The target is an NADPH-dependent FMN reductase from Bacteroidota.

Target sequence: DADLHFWLAPLYHGSIPGVMKNCLDWLEVTANRYEPYLTDKTIGLVCWADSLQAMQGINAMDVIAKSLRAWPLPFSVPVVRTSLFDTDNAKEISRLYAAKFDTLISIATTKRIEKTTINHL

Starting binder: SRRRRVRIIYAYAVRDDDDDDEAREAKRRLLLQALLSYSSDDDDDDDDSSASAAQRRRLRRAMLEIIAYDDADDFVGVRVKIKTIDIDFD

Co-folded model of the target and the binder:
């Protein structure tokens, strides 16, 4: 039983790949369980693209996570893959992304969210 | 009581398995090296190498390897996989 999740996806045609959305849609079969979908799961988001559009994939996953009652983290990592082939700045770019992933992991592993208590009304 | 089970759900492009293109493998290795150079260079970790710090680096490496394996050129499909990692944070 995992309470910490990461979603990693490339950006295809302005959003995450359709097969990933389809996989997440299968969580609908848990809708009638007392812990449906991804309730109270913390989700770190990473998306990569050839350009700055990687943020579009982050935003798409953020909405999906919330619709599944999860807690998408307030820090995400959009990756611009073309910058990684910039040999003139390779070390600087690598260090920058390592720091971004360390920040994501640090936020993800810090205990900040209490379990949602499904109390009766 | 810092044991966490981490689940990674990821998508990536799929190529034919009979692709033995050396240029493509070299590109993947180069991308992985670029993404991991900071963490790989910290083999002798100077930041008070606790077990927790080592586990965080392991998680970072797992995610960076996924990004490095994605190959969007001339792919035949897209696959989703789930990877589970057990992390002990002290």
């Amino acid at each position: 039983d995992a309470d910490l999740h990461f979603w990693l996806a490339p950006l295809y045609h302005g959003s995450i790949p359709g097969v990933m959305k389809n996989c997440l849609d299968w969580l609908e079969v848990t809708a009638n369980r007392y812990e449906p979908y991804l309730t109270d799961k913390t989700i770190g988001l990473v998306c990569w693209a050839d350009s700055l559009q990687a943020m579009q994939g982050i935003n798409a996953m953020d909405v999906i996570a919330k619709s599944l009652r999860a807690w998408p983290l307030p820090f995400s990592v959009p990756v611009v893959r073309t910058s990684l082939f910039d040999t003139d700045n390779a070390k600087e770019i690598s260090r920058l992304y390592a720091a971004k992933f360390d920040t994501l992991i640090s936020i993800a592993t810090t205990k900040r969210i209490e379990k949602t208590t499904i109390n009766h009304l | 009581s810092r044991r966490r089970r981490v689940r990674i759900i990821y998508a990536y492009a799929v190529r034919d398995d009979d692709d033995d293109d050396e240029a493509r493998e070299a590109k993947r290795r180069l991308l992985l090296q670029a993404l991991l150079s900071y963490s790989s260079d910290d083999d002798d970790d100077d930041d008070d190498s606790s077990a927790s710090a080592a586990q965080r680096r392991r998680l970072r490496r797992a995610m960076l390897e996924i990004i490095a394996y994605d190959d969007a050129d001339d792919f035949v499909g897209v696959r989703v996989k789930i990877k589970t990692i057990d992390i002990d944070f002290d």

Every structure and binding outcome here is computed, with nothing measured in the lab.

## Round 1

Problem: Do the binder changes Met63 to Phe and Ala68 to Leu give firmer predicted binding than the parent, here the starting design?

Solution: Yes, firmer. On the binder's second helix, Phe63 keeps methionine's contacts with target Phe6, Leu8, Phe101 and Ile105, a hydrophobic patch that plausibly suits a ring. Ala68 only grazed target Arg81; Leu68 hydrogen-bonds to it through the backbone and reaches Leu84 and Phe85. Either change may be responsible, and both enter the parent.

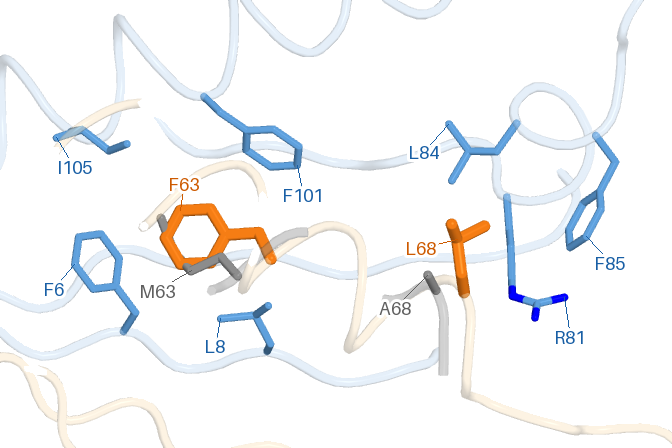
Met63 to Phe and Ala68 to Leu, old side chains gray and new orange, with target residues including Phe6, Leu84 and Phe101 in blue. Dashes in these pictures mark polar contacts in a single prediction; some don't hold up in repeat predictions, and the text doesn't count them.

## Round 2

Problem: Would Ala13 to Leu, Leu35 to Gln and Phe89 to Gln hurt binding?

Solution: Yes, they are predicted to hurt. Leu13 gains packing on target Tyr12, but Gln35, on the binder's first helix, trades packing against target Leu84 and Ser94 for hydrogen bonds. Gln89 leaves target Ile105 and Thr109 for Lys111. The polar contacts may not repay the lost packing. The parent stays.

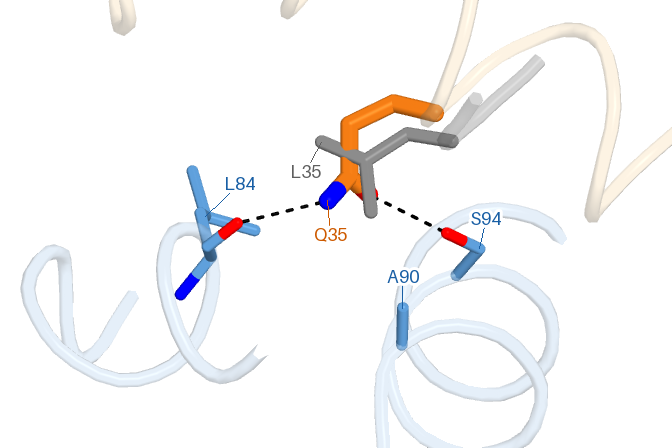
Leu35 to Gln beside target Leu84, Ala90 and Ser94.

## Round 3

Problem: Say whether Ala11 to Phe, Leu35 to Ala and Ile67 to Leu help or hurt predicted binding.

Solution: They hurt badly, leaving no reliable bound structure. Ala11 sat against target Pro17 and Met20, where a ring may not fit. Leu35 touched target Leu84, and Ile67 met Trp48, Val79 and Arg81. The culprit cannot be singled out.

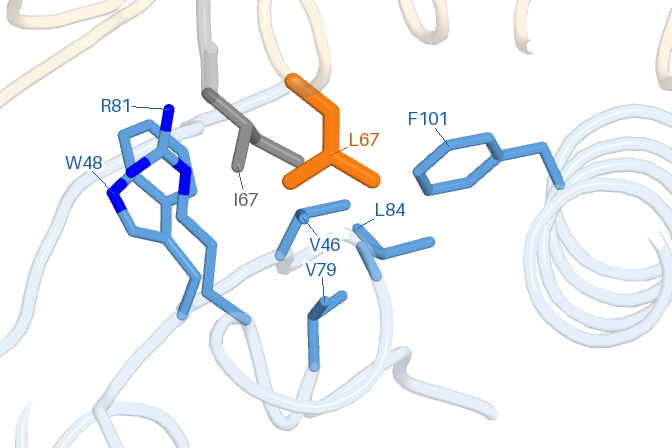
Ile67 to Leu near target Trp48, Val79 and Arg81.

## Round 4

Problem: State whether Ser39 to Phe with Glu65 to Gln is favourable or unfavourable for binding.

Solution: Unfavourable, by prediction. Phe39 replaces a backbone hydrogen bond to target Ser94 with packing on Ser94, Ala98 and Phe101. Meanwhile binder Leu64 loses target Phe101, perhaps crowded out. Position 65 makes no lasting contact either way.

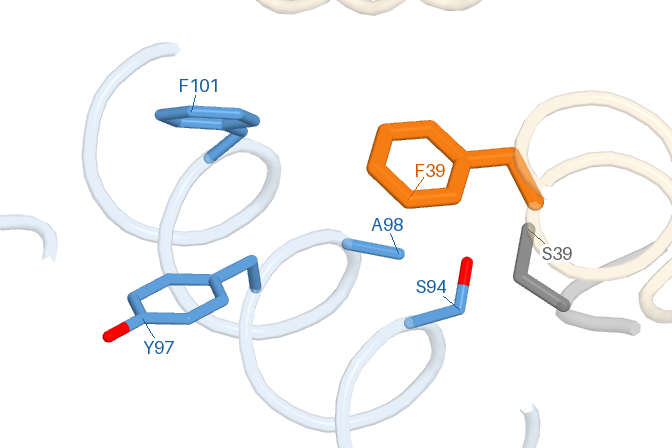
Ser39 to Phe beside target Ser94, Ala98 and Phe101.

## Round 5

Problem: Do Ile66 to Thr, Ile67 to Asn and Val80 to Asp leave the target held more firmly?

Solution: No, far less firmly in the prediction, with no dependable placement of the binder. Both isoleucines lay against target Trp48, and Val80 against Val19, Met20 and Cys23. Burying polar groups on these greasy surfaces probably costs them their water with little return.

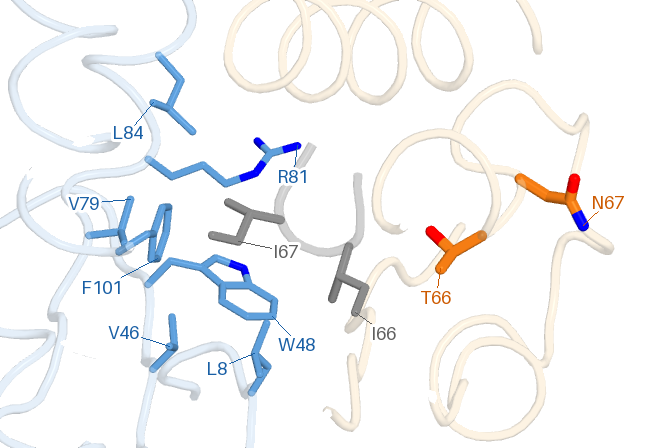
Ile66 to Thr and Ile67 to Asn, laid onto the parent's pose, near target Leu8, Trp48 and Arg81.

## Round 6

Problem: Would Tyr10 to Val, Leu31 to Met and Phe63 to Ile hurt binding?

Solution: Yes, the predicted loss is large. Val10 still touches target Leu8, Met31 shifts from target Phe85 to Leu84, and Ile63 loses target Ile105. Two aromatic rings are gone, possibly leaving gaps, though no single change can be blamed.

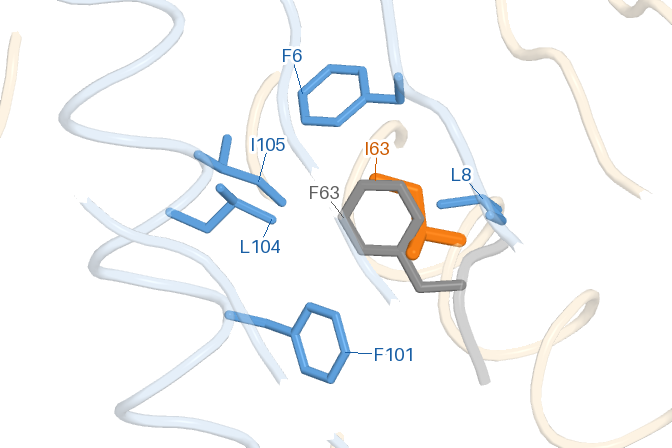
Phe63 to Ile among target Phe6, Leu8, Phe101 and Ile105.

## Round 7

Problem: Say whether Ile9 to Leu and Ala34 to Arg help or hurt.

Solution: They are predicted to help, and both join the parent. Position 9, on the binder's first strand, keeps its backbone hydrogen bonds to target Phe6 and Leu8. Isoleucine packed only on target Trp7; leucine, branching farther out, also reaches Met20 and Leu24. Arg34 merely brushes target Ser94, so Leu9 seems the likelier contributor.

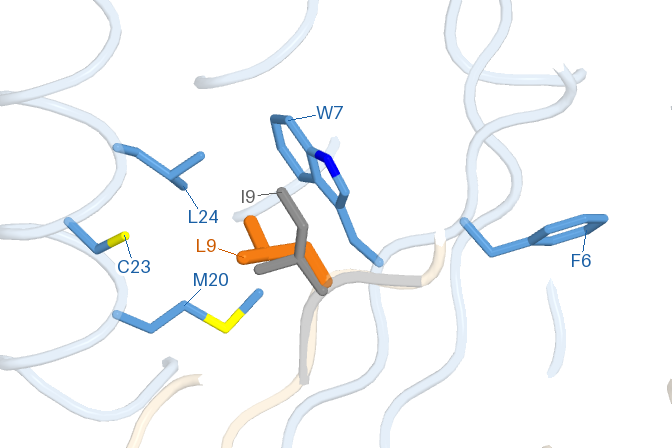
Ile9 to Leu beside target Trp7, Met20 and Leu24.

## Round 8

Problem: State whether Tyr38 to Glu with Ala51 to Leu is favourable or unfavourable.

Solution: Neither; the prediction looks neutral. Glu38 keeps target Lys91 and Ser94 but loses Ala90, while Leu51 newly touches target Thr109. Gain and loss may cancel. The parent stays.

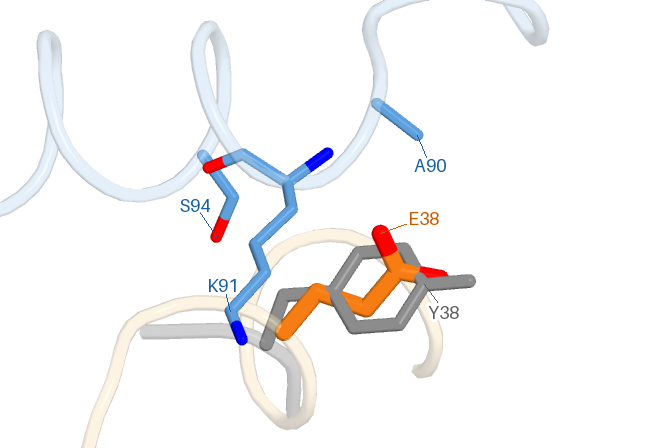
Tyr38 to Glu beside target Ala90, Lys91 and Ser94.

## Round 9

Problem: Do Lys27 to Arg and Asp73 to Pro tighten the hold on the target?

Solution: No, predicted binding is about as firm. Neither position, one in a helix and one in a loop, has a steady target partner before or after. Neither change is kept.

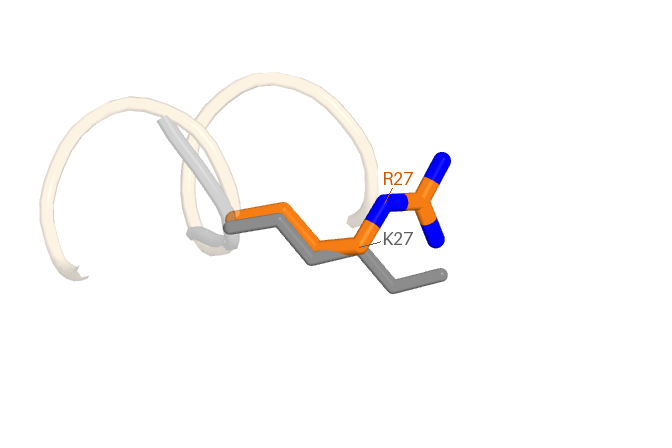
Lys27 to Arg, with no target residue close enough to draw.

## Round 10

Problem: Would Leu9 to Val and Ile66 to Val hurt binding?

Solution: Yes, they are expected to hurt. Val9 retains the strand pairing and target Trp7 but loses Met20 and Leu24. Val66 keeps target Leu8 and Trp48. With round 7, this suggests that reach matters at position 9.

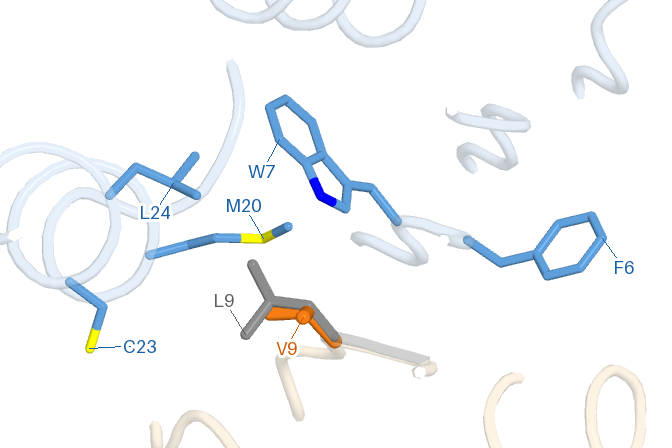
Leu9 to Val near target Trp7, Met20 and Leu24.

## Round 11

Problem: Say whether Arg4 to Asp and Arg5 to Tyr help or hurt predicted binding.

Solution: They hurt. Asp4 gives up arginine's packing on target Leu4. Tyr5 gains hydrogen bonds and packing with target Asp1 and Ala2 but loses the backbone bond to Leu4. The paired strands may be fraying at this acidic end of the target.

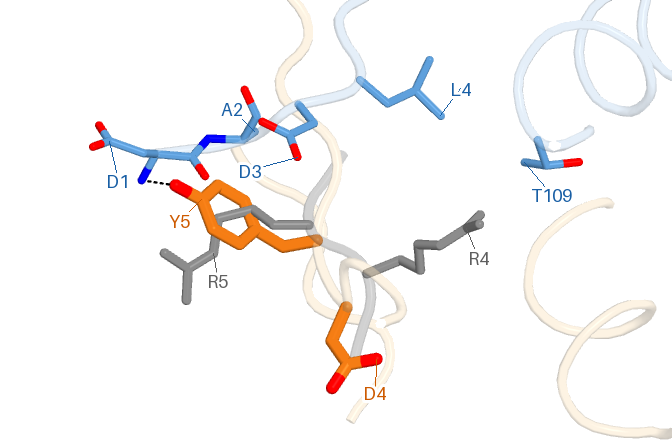
Arg4 to Asp and Arg5 to Tyr beside target Asp1, Ala2, Asp3 and Leu4.

## Round 12

Problem: State whether Tyr38 to Met with Arg60 to Lys is favourable or unfavourable.

Solution: Unfavourable, as modelled. Met38 keeps all of tyrosine's partners. Lys60 preserves the salt bridge to target Asp102 and packing on Phe101 but loses Ala98. That small difference does not clearly explain the drop.

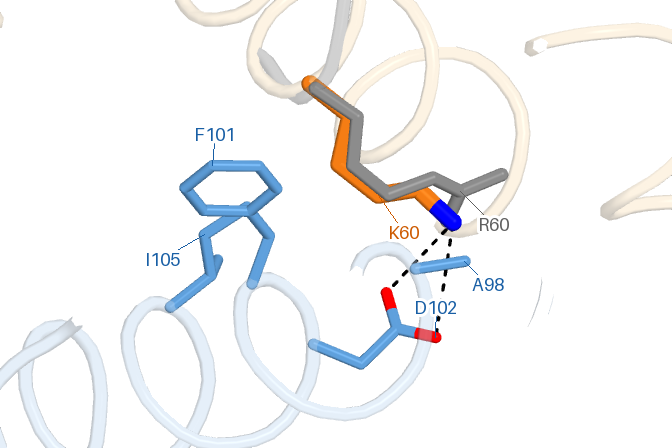
Arg60 to Lys beside target Ala98, Phe101 and Asp102.

## Round 13

Problem: Do Lys27 to Arg, Arg60 to Phe and Ile82 to Pro give a firmer grip?

Solution: No, the predicted grip is much the same, so the parent stays. Phe60 forfeits the salt bridge to target Asp102, keeps Ala98 and Phe101, and adds Tyr97. Positions 27 and 82 have no steady partners. Packing can apparently substitute for charge here.

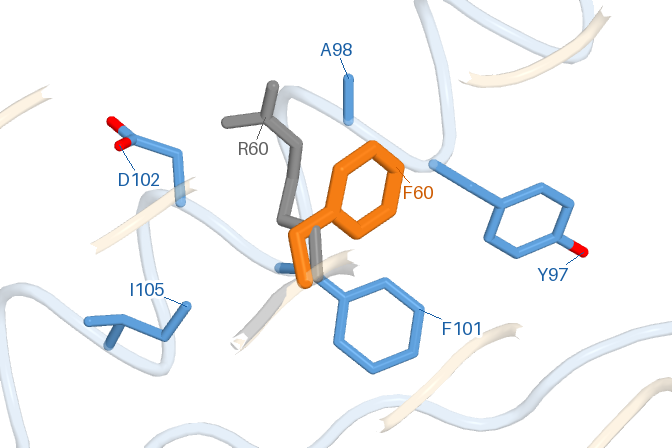
Arg60 to Phe beside target Tyr97, Ala98, Phe101 and Asp102.

## Round 14

Problem: Would Leu35 to Asp and Asp70 to Leu hurt binding?

Solution: Yes, the prediction is far worse. Both positions lose all steady contact. Leu35 lay against target Ser94. Asp70, in a binder loop, packed on target Pro10 and Trp48 and hydrogen-bonded to Tyr12, Trp48 and, through its backbone, Arg81. Leucine's side chain cannot hydrogen-bond, though Asp35 may share the blame.

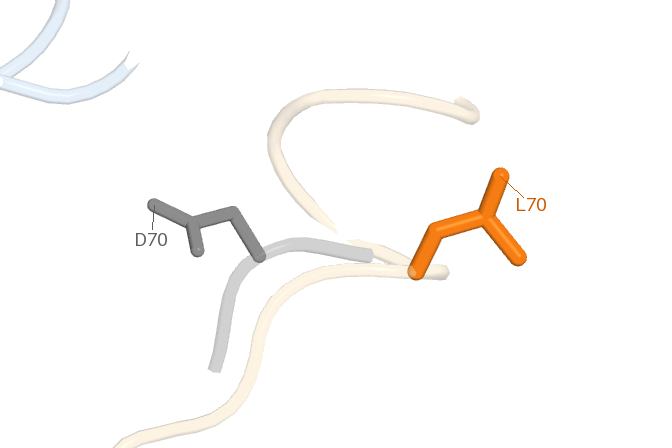
Asp70 to Leu, with the old binder laid onto the new pose and no target residue close enough to draw.

## Round 15

Problem: Say whether Asp42 to Leu, Val78 to Met and Ile82 to Pro help or hurt.

Solution: They help predicted binding, and all are kept. Leu42 packs on target Arg95 and now Ala98, while binder Asp41 takes over the salt bridge to Arg95. Met78, on the second strand, keeps target Tyr12, Pro17 and Val19, and Pro82 has no steady partner. Adding packing while retaining a charge pair may explain the gain.

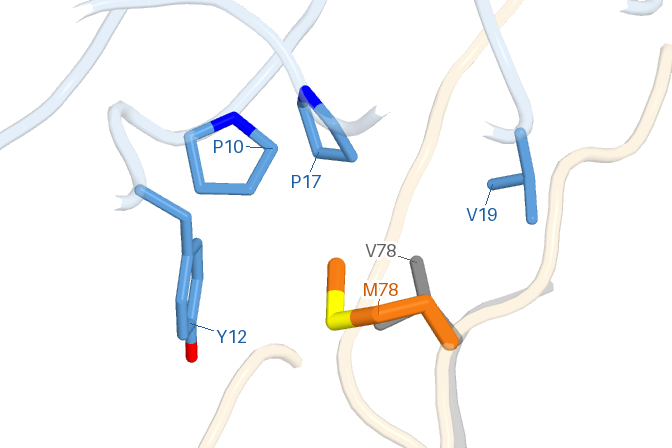
Val78 to Met beside target Tyr12, Pro17 and Val19.

## Round 16

Problem: State whether Arg29 to Gln, Tyr38 to Glu and Asp88 to Glu are favourable or unfavourable.

Solution: Neither; they look neutral in the prediction. Glu38 keeps target Lys91 but loses Ala90 and Ser94, and positions 29 and 88 make no lasting contact. As in round 8, the tyrosine seems replaceable. The parent stays.

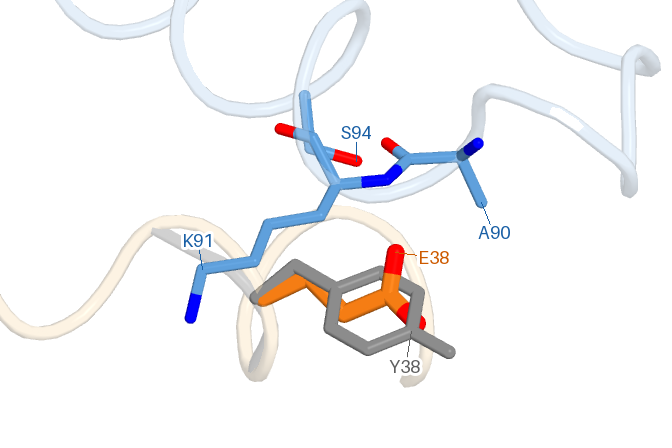
Tyr38 to Glu near target Ala90, Lys91 and Ser94.

## What this target wants

The best design comes from round 15 and also carries the changes of rounds 1 and 7. Its interface is confidently modelled, and its predicted binding is far better than the starting design's.

Final binder: SRRRRVRILYAYAVRDDDDDDEAREAKRRLLLQRLLSYSSDLDDDDDDSSASAAQRRRLRRAFLEIILYDDADDFVGMRVKPKTIDIDFD

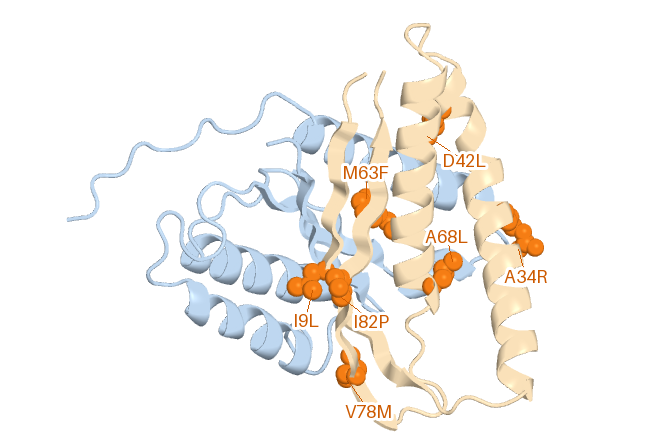
The whole final complex, target pale blue and binder pale orange, with side chains that differ from the start as orange spheres.

The predictions favor a binder strand, positions 5 to 11, paired with target Leu4, Phe6 and Leu8, with leucine at 9 reaching Met20 and Leu24 and a small residue at 11. They favor hydrophobic side chains around it: Phe63 against target Phe6 and Phe101, Ile66 and Ile67 against Trp48, Leu35 and Leu68 against Leu84, and Met78 and Val80 against Val19. Binder Asp70 supplies a hydrogen bond to target Trp48, and Leu42 packs beside Asp41's salt bridge to target Arg95. Position 38 tolerates glutamate, and 60 tolerates phenylalanine.

Since changes came in groups, these preferences are inferences. The predictions argue against polar replacements at binder positions 35, 66, 67 and 80, shorter side chains at 9 and 63, added bulk at 11 and 39, and disturbing Asp70 or the strand pairing.